# Fitting a helical minibinder to a fungal ribonuclease H

A protein surface that mixes greasy side chains, charges and exposed backbone poses a chemical problem: a partner must cover the nonpolar parts while compensating the polar groups for the water it displaces. Ribonuclease H from *Coemansia guatemalensis*, possibly represented here by one domain, offered such a surface where a helix, a loop and a strand meet.

Target sequence: MTIIYVDGSCVNVGTPNAVTAVGVYFGEGDRRNYSGKITGSIRDSNLAELEAVRRALIQLELDKPCDPNHLVIIRTDSQYAIDVVDKFSKAGARCPTSCCGVEYEIANDIVMRVRNLRCQVTLEKVRTNGGNTDHSMAHNLAIAAARA

Starting binder, 65 residues in three helices: QISSLAILSIVGIVKRVSGELSDEELRRFYRMLKEALDNESFKEFKKELSEALAELERIIKEREQ

All structures and binding effects described here, however plausible, were computed rather than measured.

Mutations were made only in the binder, always on the best design so far. Initially, its first helix lay against the target's Val114, Arg115 and the strand around Val121, with the other helices touching either flank.

## Ile13Phe and Arg28Gln

The first candidate combined Ile13Phe with Arg28Gln. Ile13 had rested against the target's Pro68, Arg118, Cys119 and Gln120, while Arg28 only grazed Asn69 and Gln120. Once both mutations were introduced, the predicted interaction weakened sharply, and the binder could not be placed reliably. A rigid ring may have crowded the space that isoleucine filled, though Gln28 could also have contributed.

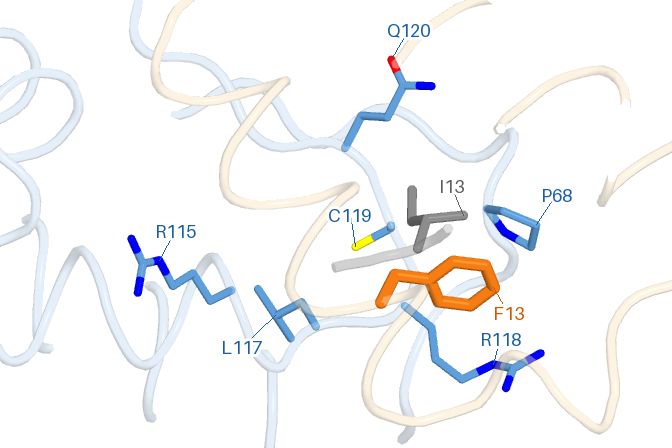
Ile13Phe near Pro68, Arg118, Cys119 and Gln120, with the old side chain gray, the new one orange and target residues blue. Only one of the repeated predictions is pictured each time, with dashes for its possible hydrogen bonds; the text follows the consensus of the predictions, so the two can differ.

## Ser9Arg and Phe45Trp

Ser9, in the first helix, touched the target's Gln120 and Val121 and hydrogen-bonded to the Val121 backbone. Phe45, in the third, met Gly92 and Arg115. With Ser9Arg and Phe45Trp, predicted binding came out far weaker than for the starting design. No dependable arrangement emerged. Both replacements added bulk, so either might have obstructed close approach.

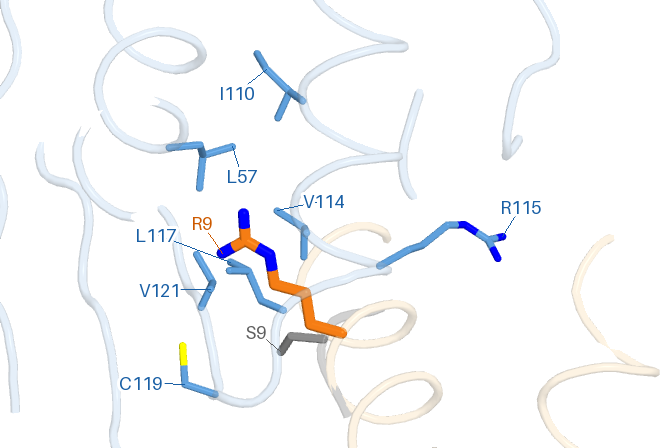
Ser9Arg, superimposed on the earlier pose, near the target's Val114, Leu117, Cys119 and Val121.

## Phe42Trp and Glu44Lys

Phe42, in a binder loop, leaned on the target's Lys90, while Glu44 touched Ala91 and formed a salt bridge with Arg94. Phe42Trp and Glu44Lys modified the binder together, and its predicted affinity fell steeply. The complex was left ill-defined. Placing a positive charge near arginine and lysine was a plausible cause, but the larger ring was not tested separately.

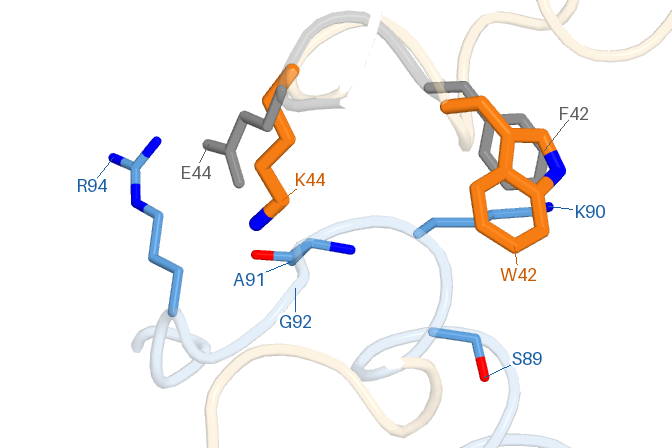
Phe42Trp and Glu44Lys, overlaid on the earlier pose, beside the target's Lys90, Ala91 and Arg94.

## Ser9Tyr and Ile13Met

Ser9Tyr and Ile13Met replaced neighbors on one helical face: the serine bonded to the target's Val121 backbone and the isoleucine lying between Pro68 and Gln120. This variant was predicted to bind worse and was dropped.

Tyr9 spread across target residues Leu117 to Gln120, while Met13 retained only Pro68 and Arg118. The serine's hydrogen bond vanished, as did those from binder Ala6 to Val121 and Ser3 to Thr122. Binder Arg16 switched its bond from Asn116 to the Leu117 backbone. The added bulk may have pried the helix from the strand.

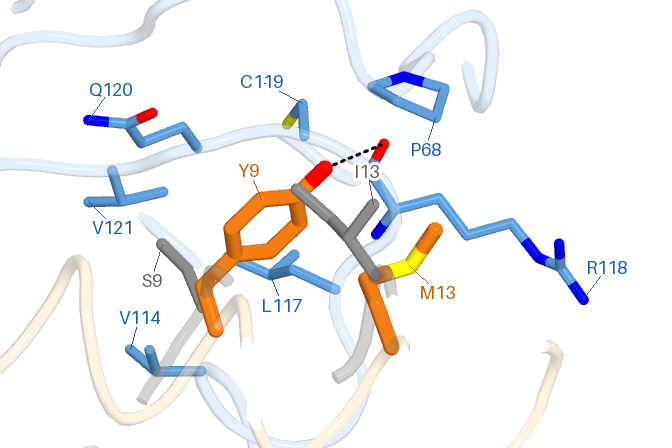
Ser9Tyr and Ile13Met with the target's Pro68 and the stretch from Leu117 to Val121.

## Ser9Arg

Ser9Arg next appeared alone, again replacing the hydroxyl beside the target's Val121 backbone. Following this mutation, predicted binding was greatly reduced, with no credible docking geometry. Arginine here was therefore damaging without Trp45. Taken with the tyrosine candidate, this suggested that position 9 had little room for a long side chain.

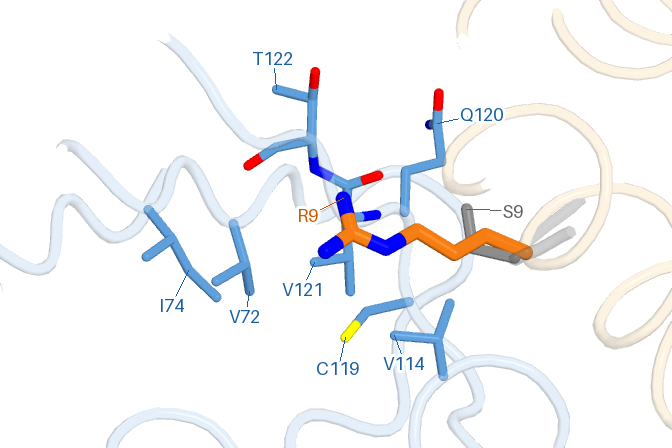
Ser9Arg, laid onto the earlier pose, near the target's Val114, Cys119, Gln120 and Val121.

## Leu5His and Phe45Gln

Leu5 nestled among the target's Val85, Val114, Val121 and Thr122, and Phe45 lay against Gly92 and Arg115. As a result of Leu5His and Phe45Gln, much of the predicted affinity was lost. The binder's position became uncertain. Both mutations put polar groups in place of hydrocarbon, and burying histidine among valines seemed especially costly, although their effects could not be separated.

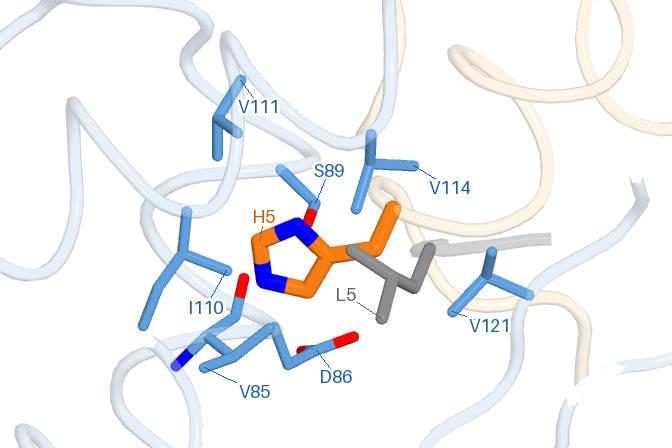
Leu5His, superimposed on the earlier pose, among the target's Val85, Val114 and Val121.

## Ser4Gln and Leu8Phe

Near the start of the first helix, Ser4 hydrogen-bonded to the target's Asp86 and touched Lys90. Leu8 contacted Ser89, Val111, Val114 and Arg115. Once Ser4Gln and Leu8Phe were introduced, the modelled interaction weakened drastically, leaving no trustworthy complex. Glutamine might have been too long to reproduce the serine's bond, but this pair could not show which mutation was responsible.

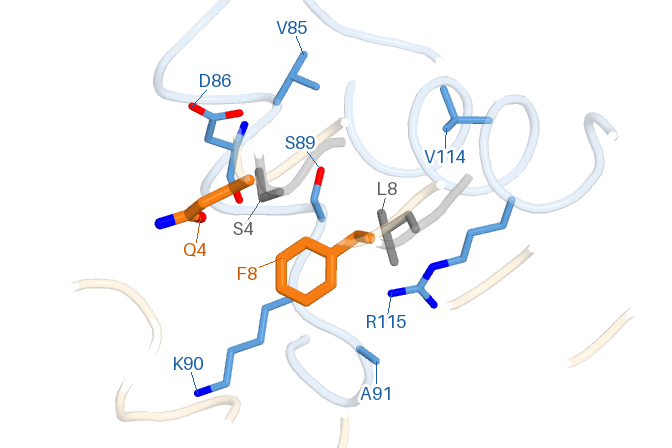
Ser4Gln and Leu8Phe near the target's Asp86, Ser89, Lys90, Val114 and Arg115.

## Glu48Asp

Glu48Asp shortened, by one methylene, an acid in the third helix that formed a salt bridge with the target's Arg115. With this mutation, predicted binding came out stronger, and the candidate became the best design so far.

Asp48 made no lasting contact with the target, and binder Leu5 lost touch with Thr122. Elsewhere, binder Val17 and Glu20 settled against Pro68, and the Glu20 backbone bonded to Asn69. Releasing the salt bridge may have let the binder sit closer to this loop, though the local contacts did not explain the gain.

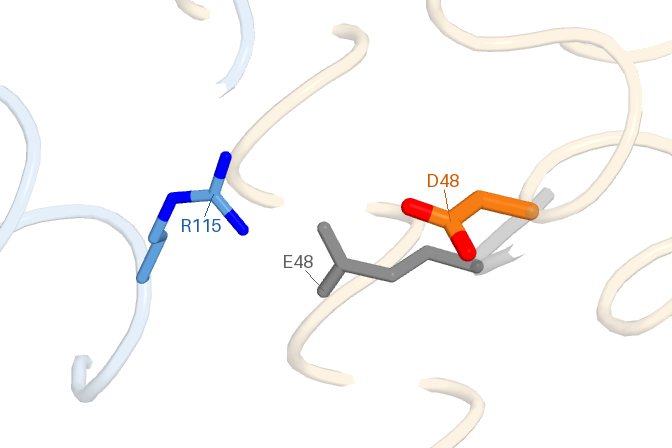
Glu48Asp beside the target's Arg115.

## Ser3Glu and Leu5Phe

In the Asp48 design, Ser3 hydrogen-bonded to the target's Thr122, and Leu5 touched Val85 and Val114. The binder was modified through Ser3Glu and Leu5Phe, and its predicted affinity fell sharply. No convincing placement remained. Phenylalanine may have fitted poorly between the valines, or the new acid may have been repelled by the target's nearby Asp86.

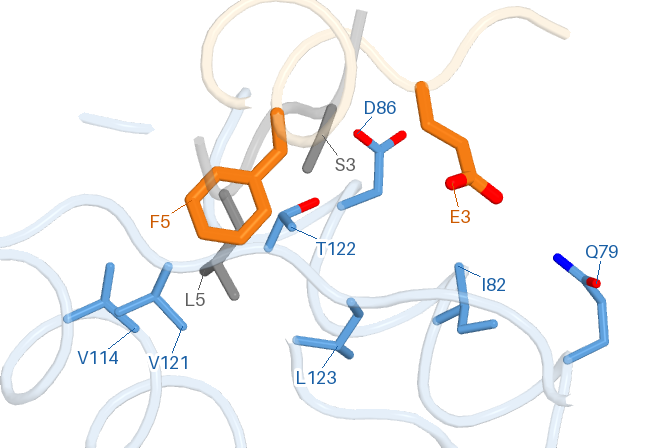
Ser3Glu and Leu5Phe near the target's Asp86, Val114, Val121 and Thr122.

## Val17Phe

Val17, late in the first helix, rested on the target's Pro68. The Val17Phe variant was predicted to bind worse and was set aside.

The ring contacted Arg118 instead of Pro68. Binder Ser9 gained a hydrogen bond to the Cys119 backbone, but those from Ala6 to Val121 and Glu25 to Gln120 disappeared, along with Phe45's contact with Gly92. Trading away the proline contact apparently unsettled the wider interface.

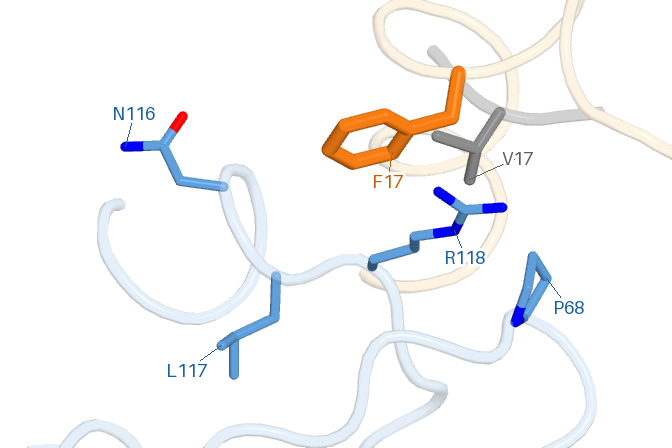
Val17Phe beside the target's Pro68 and Arg118.

## Val17Tyr and Glu25Asn

Val17Tyr replaced the same valine beside Pro68, while Glu25Asn changed a second-helix residue that touched the target's Asn69 and hydrogen-bonded to Gln120. Following these mutations, predicted binding was enhanced, and both were carried forward.

Tyr17 reached both Pro68 and Arg118, whereas phenylalanine had reached only the arginine. Asn25 bonded to Asn69, and binder Ser9 to the Cys119 backbone. Tyrosine's hydroxyl may have suited this polar edge, or removing a negative charge near the target's Asp67 may have helped. Neither mutation was tested alone.

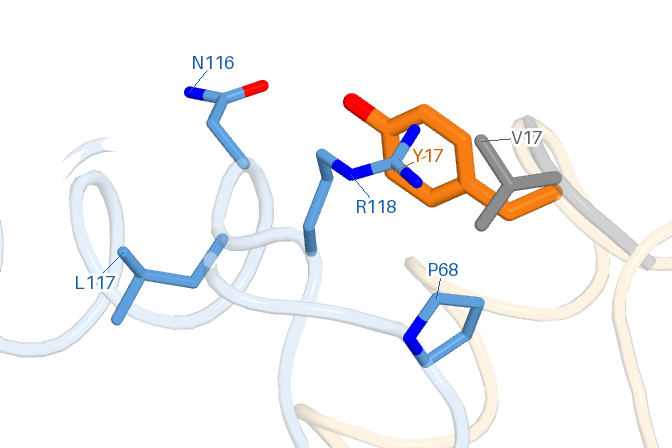
Val17Tyr beside the target's Pro68 and Arg118.

## Ser41Arg

Ser41, in the loop before the third helix, touched the target's Lys90. As a result of Ser41Arg, predicted affinity was neither appreciably gained nor lost, and serine was retained. Arg41 formed a salt bridge with Asp86 but also brought its positive charge close to Lys90. Attraction and repulsion probably offset each other.

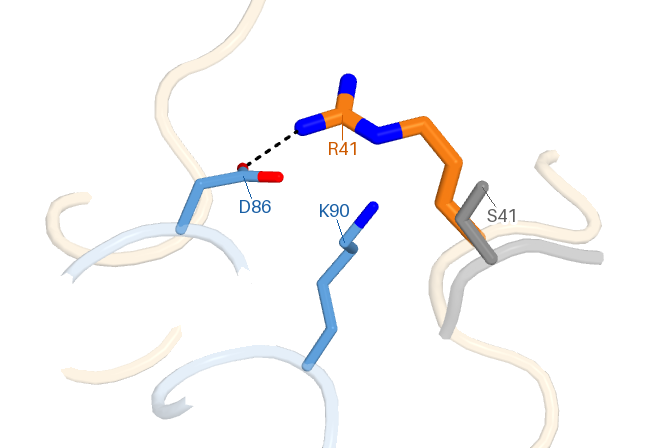
Ser41Arg with the target's Asp86 and Lys90.

## Leu8Phe and Ile10Arg

Leu8 now contacted the target's Ser89, Val111 and Arg115, while Ile10 merely brushed Gln120. Once Leu8Phe and Ile10Arg were introduced, the predicted interaction strengthened, making this the best design so far.

Phe8 covered Val111, Val114 and Arg115, and Arg10 hydrogen-bonded to Thr122 and the Val121 backbone. Binder Ser4, Asn25 and Ser41 gained bonds to Asp86, Gln120 and Lys90, respectively, while the Ser3–Thr122, Ser9–Cys119 and Ile13–Pro68 binder–target contacts lapsed. Fuller nonpolar coverage and better strand bonding could both have contributed. The earlier setback with Phe8 thus probably reflected Gln4 or the different background.

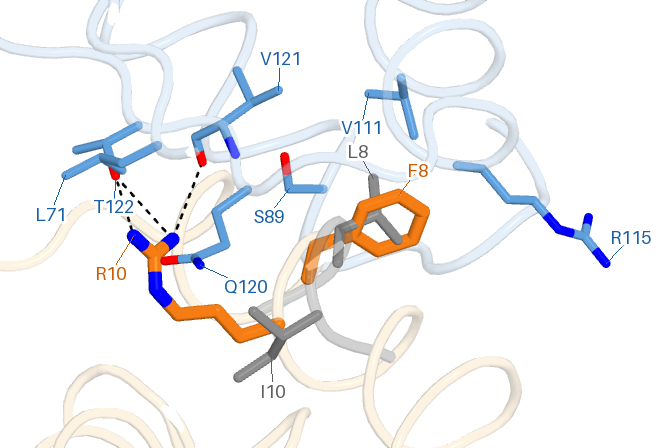
Leu8Phe and Ile10Arg near the target's Val111, Arg115, Val121 and Thr122.

## Leu21Ala

Leu21Ala trimmed a residue that lay against the target's Pro68 from the loop after the first helix. With this mutation, predicted binding came out far weaker than for the best design so far.

Ala21 had no persistent partner, and the binder shifted. Its Glu20 lost Pro68 and Asn69, and its Arg10 lost Thr122. Leucine seemed to provide a nonpolar brace that positioned even distant polar groups.

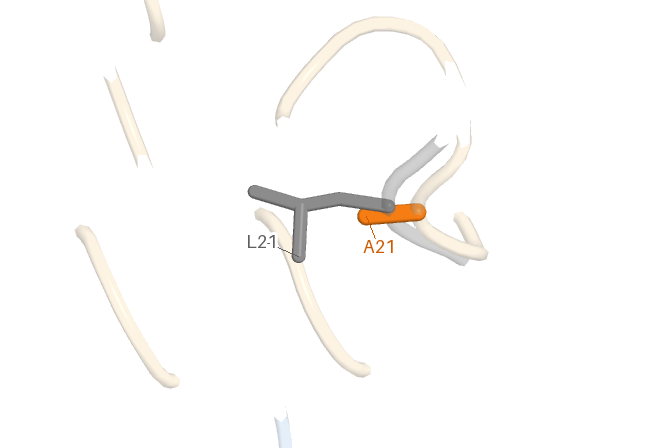
Leu21Ala, with the old binder laid onto the new pose and no target residue near enough to draw.

## Arg10Ala and Glu20Phe

Arg10 bonded to the target's Val121 and Thr122. Glu20 touched Pro68, bonded through its backbone to Asn69 and formed a salt bridge with Arg118. Arg10Ala and Glu20Phe modified the binder together, and its predicted affinity fell, so neither was kept.

Ala10 no longer engaged the target. Phe20 preserved the Pro68 and Asn69 contacts but could not form the salt bridge, and binder Phe8 lost Val114. New bonds from binder Ser3 to Thr122 and Arg28 to Gln120 apparently did not compensate.

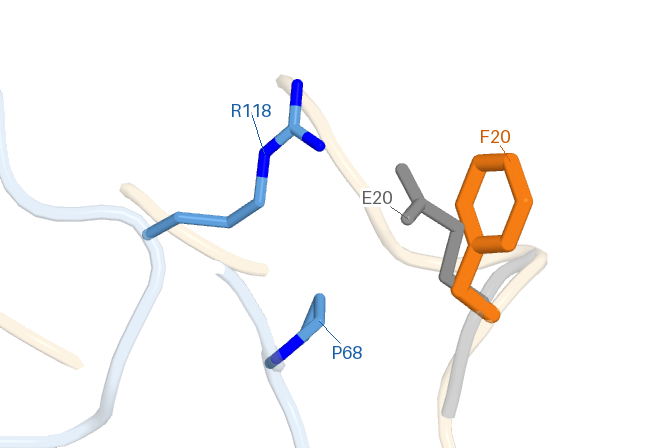
Glu20Phe beside the target's Pro68 and Arg118.

## Tyr17Ile and Phe45Ala

Tyr17 spanned the target's Pro68 and Arg118, while Phe45 now lay against Ser89 and Lys90. The variant with Tyr17Ile and Phe45Ala was predicted to bind far worse and was discarded. It lacked a well-defined binding mode. Removing aromatic surface from both flanks probably cost too much packing, although each ring's share remained unknown.

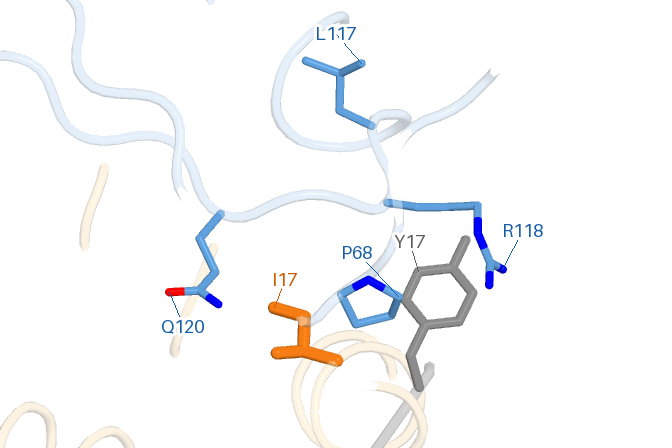
Tyr17Ile, overlaid on the earlier pose, near the target's Pro68 and Arg118.

## What the site asked of a binder

The best design overall carried Leu8Phe, Ile10Arg, Val17Tyr, Glu25Asn and Glu48Asp. It had a confidently modelled interface and was predicted to bind far better than the starting design.

Final sequence: QISSLAIFSRVGIVKRYSGELSDENLRRFYRMLKEALDNESFKEFKKDLSEALAELERIIKEREQ

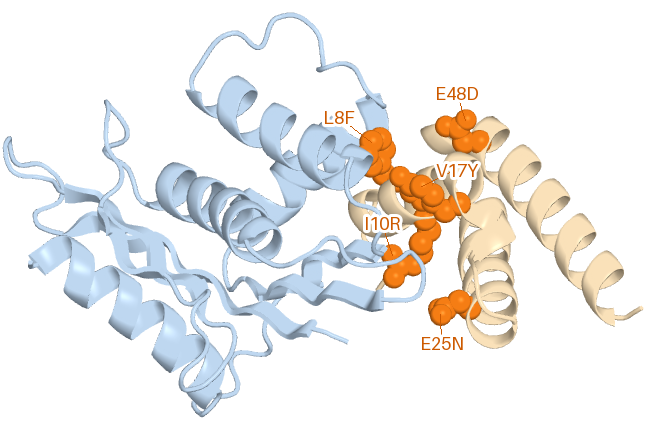
The whole final complex, with the target pale blue, the binder pale orange and the mutated side chains as orange spheres.

The predictions favored a first helix with nonpolar side chains, Leu5 and Phe8, over the target's Val85, Val111 and Val114. Along the target strand, they favored a small hydrogen-bonding serine at binder position 9, a long donor such as arginine at 10 and an aliphatic isoleucine at 13.

On one flank, the favored design surrounded the target's Pro68 with Tyr17 and a full-sized Leu21, paired Glu20 with Arg118, and offered Asn25 to Asn69 and Gln120. On the other, it kept Ser4 bonded to Asp86 and Phe45 against Ser89 and Lys90.

The clearest things to avoid were arginine at binder position 9, alanine at 21 and phenylalanine at 17 without other changes. Replacing Leu5, Ile13 or Phe45 also fared poorly, though only in paired mutations. Salt bridges had to be judged in context: adding one beside the target's Lys90 left predicted binding about level, while giving up the one between binder position 48 and Arg115 accompanied an improvement.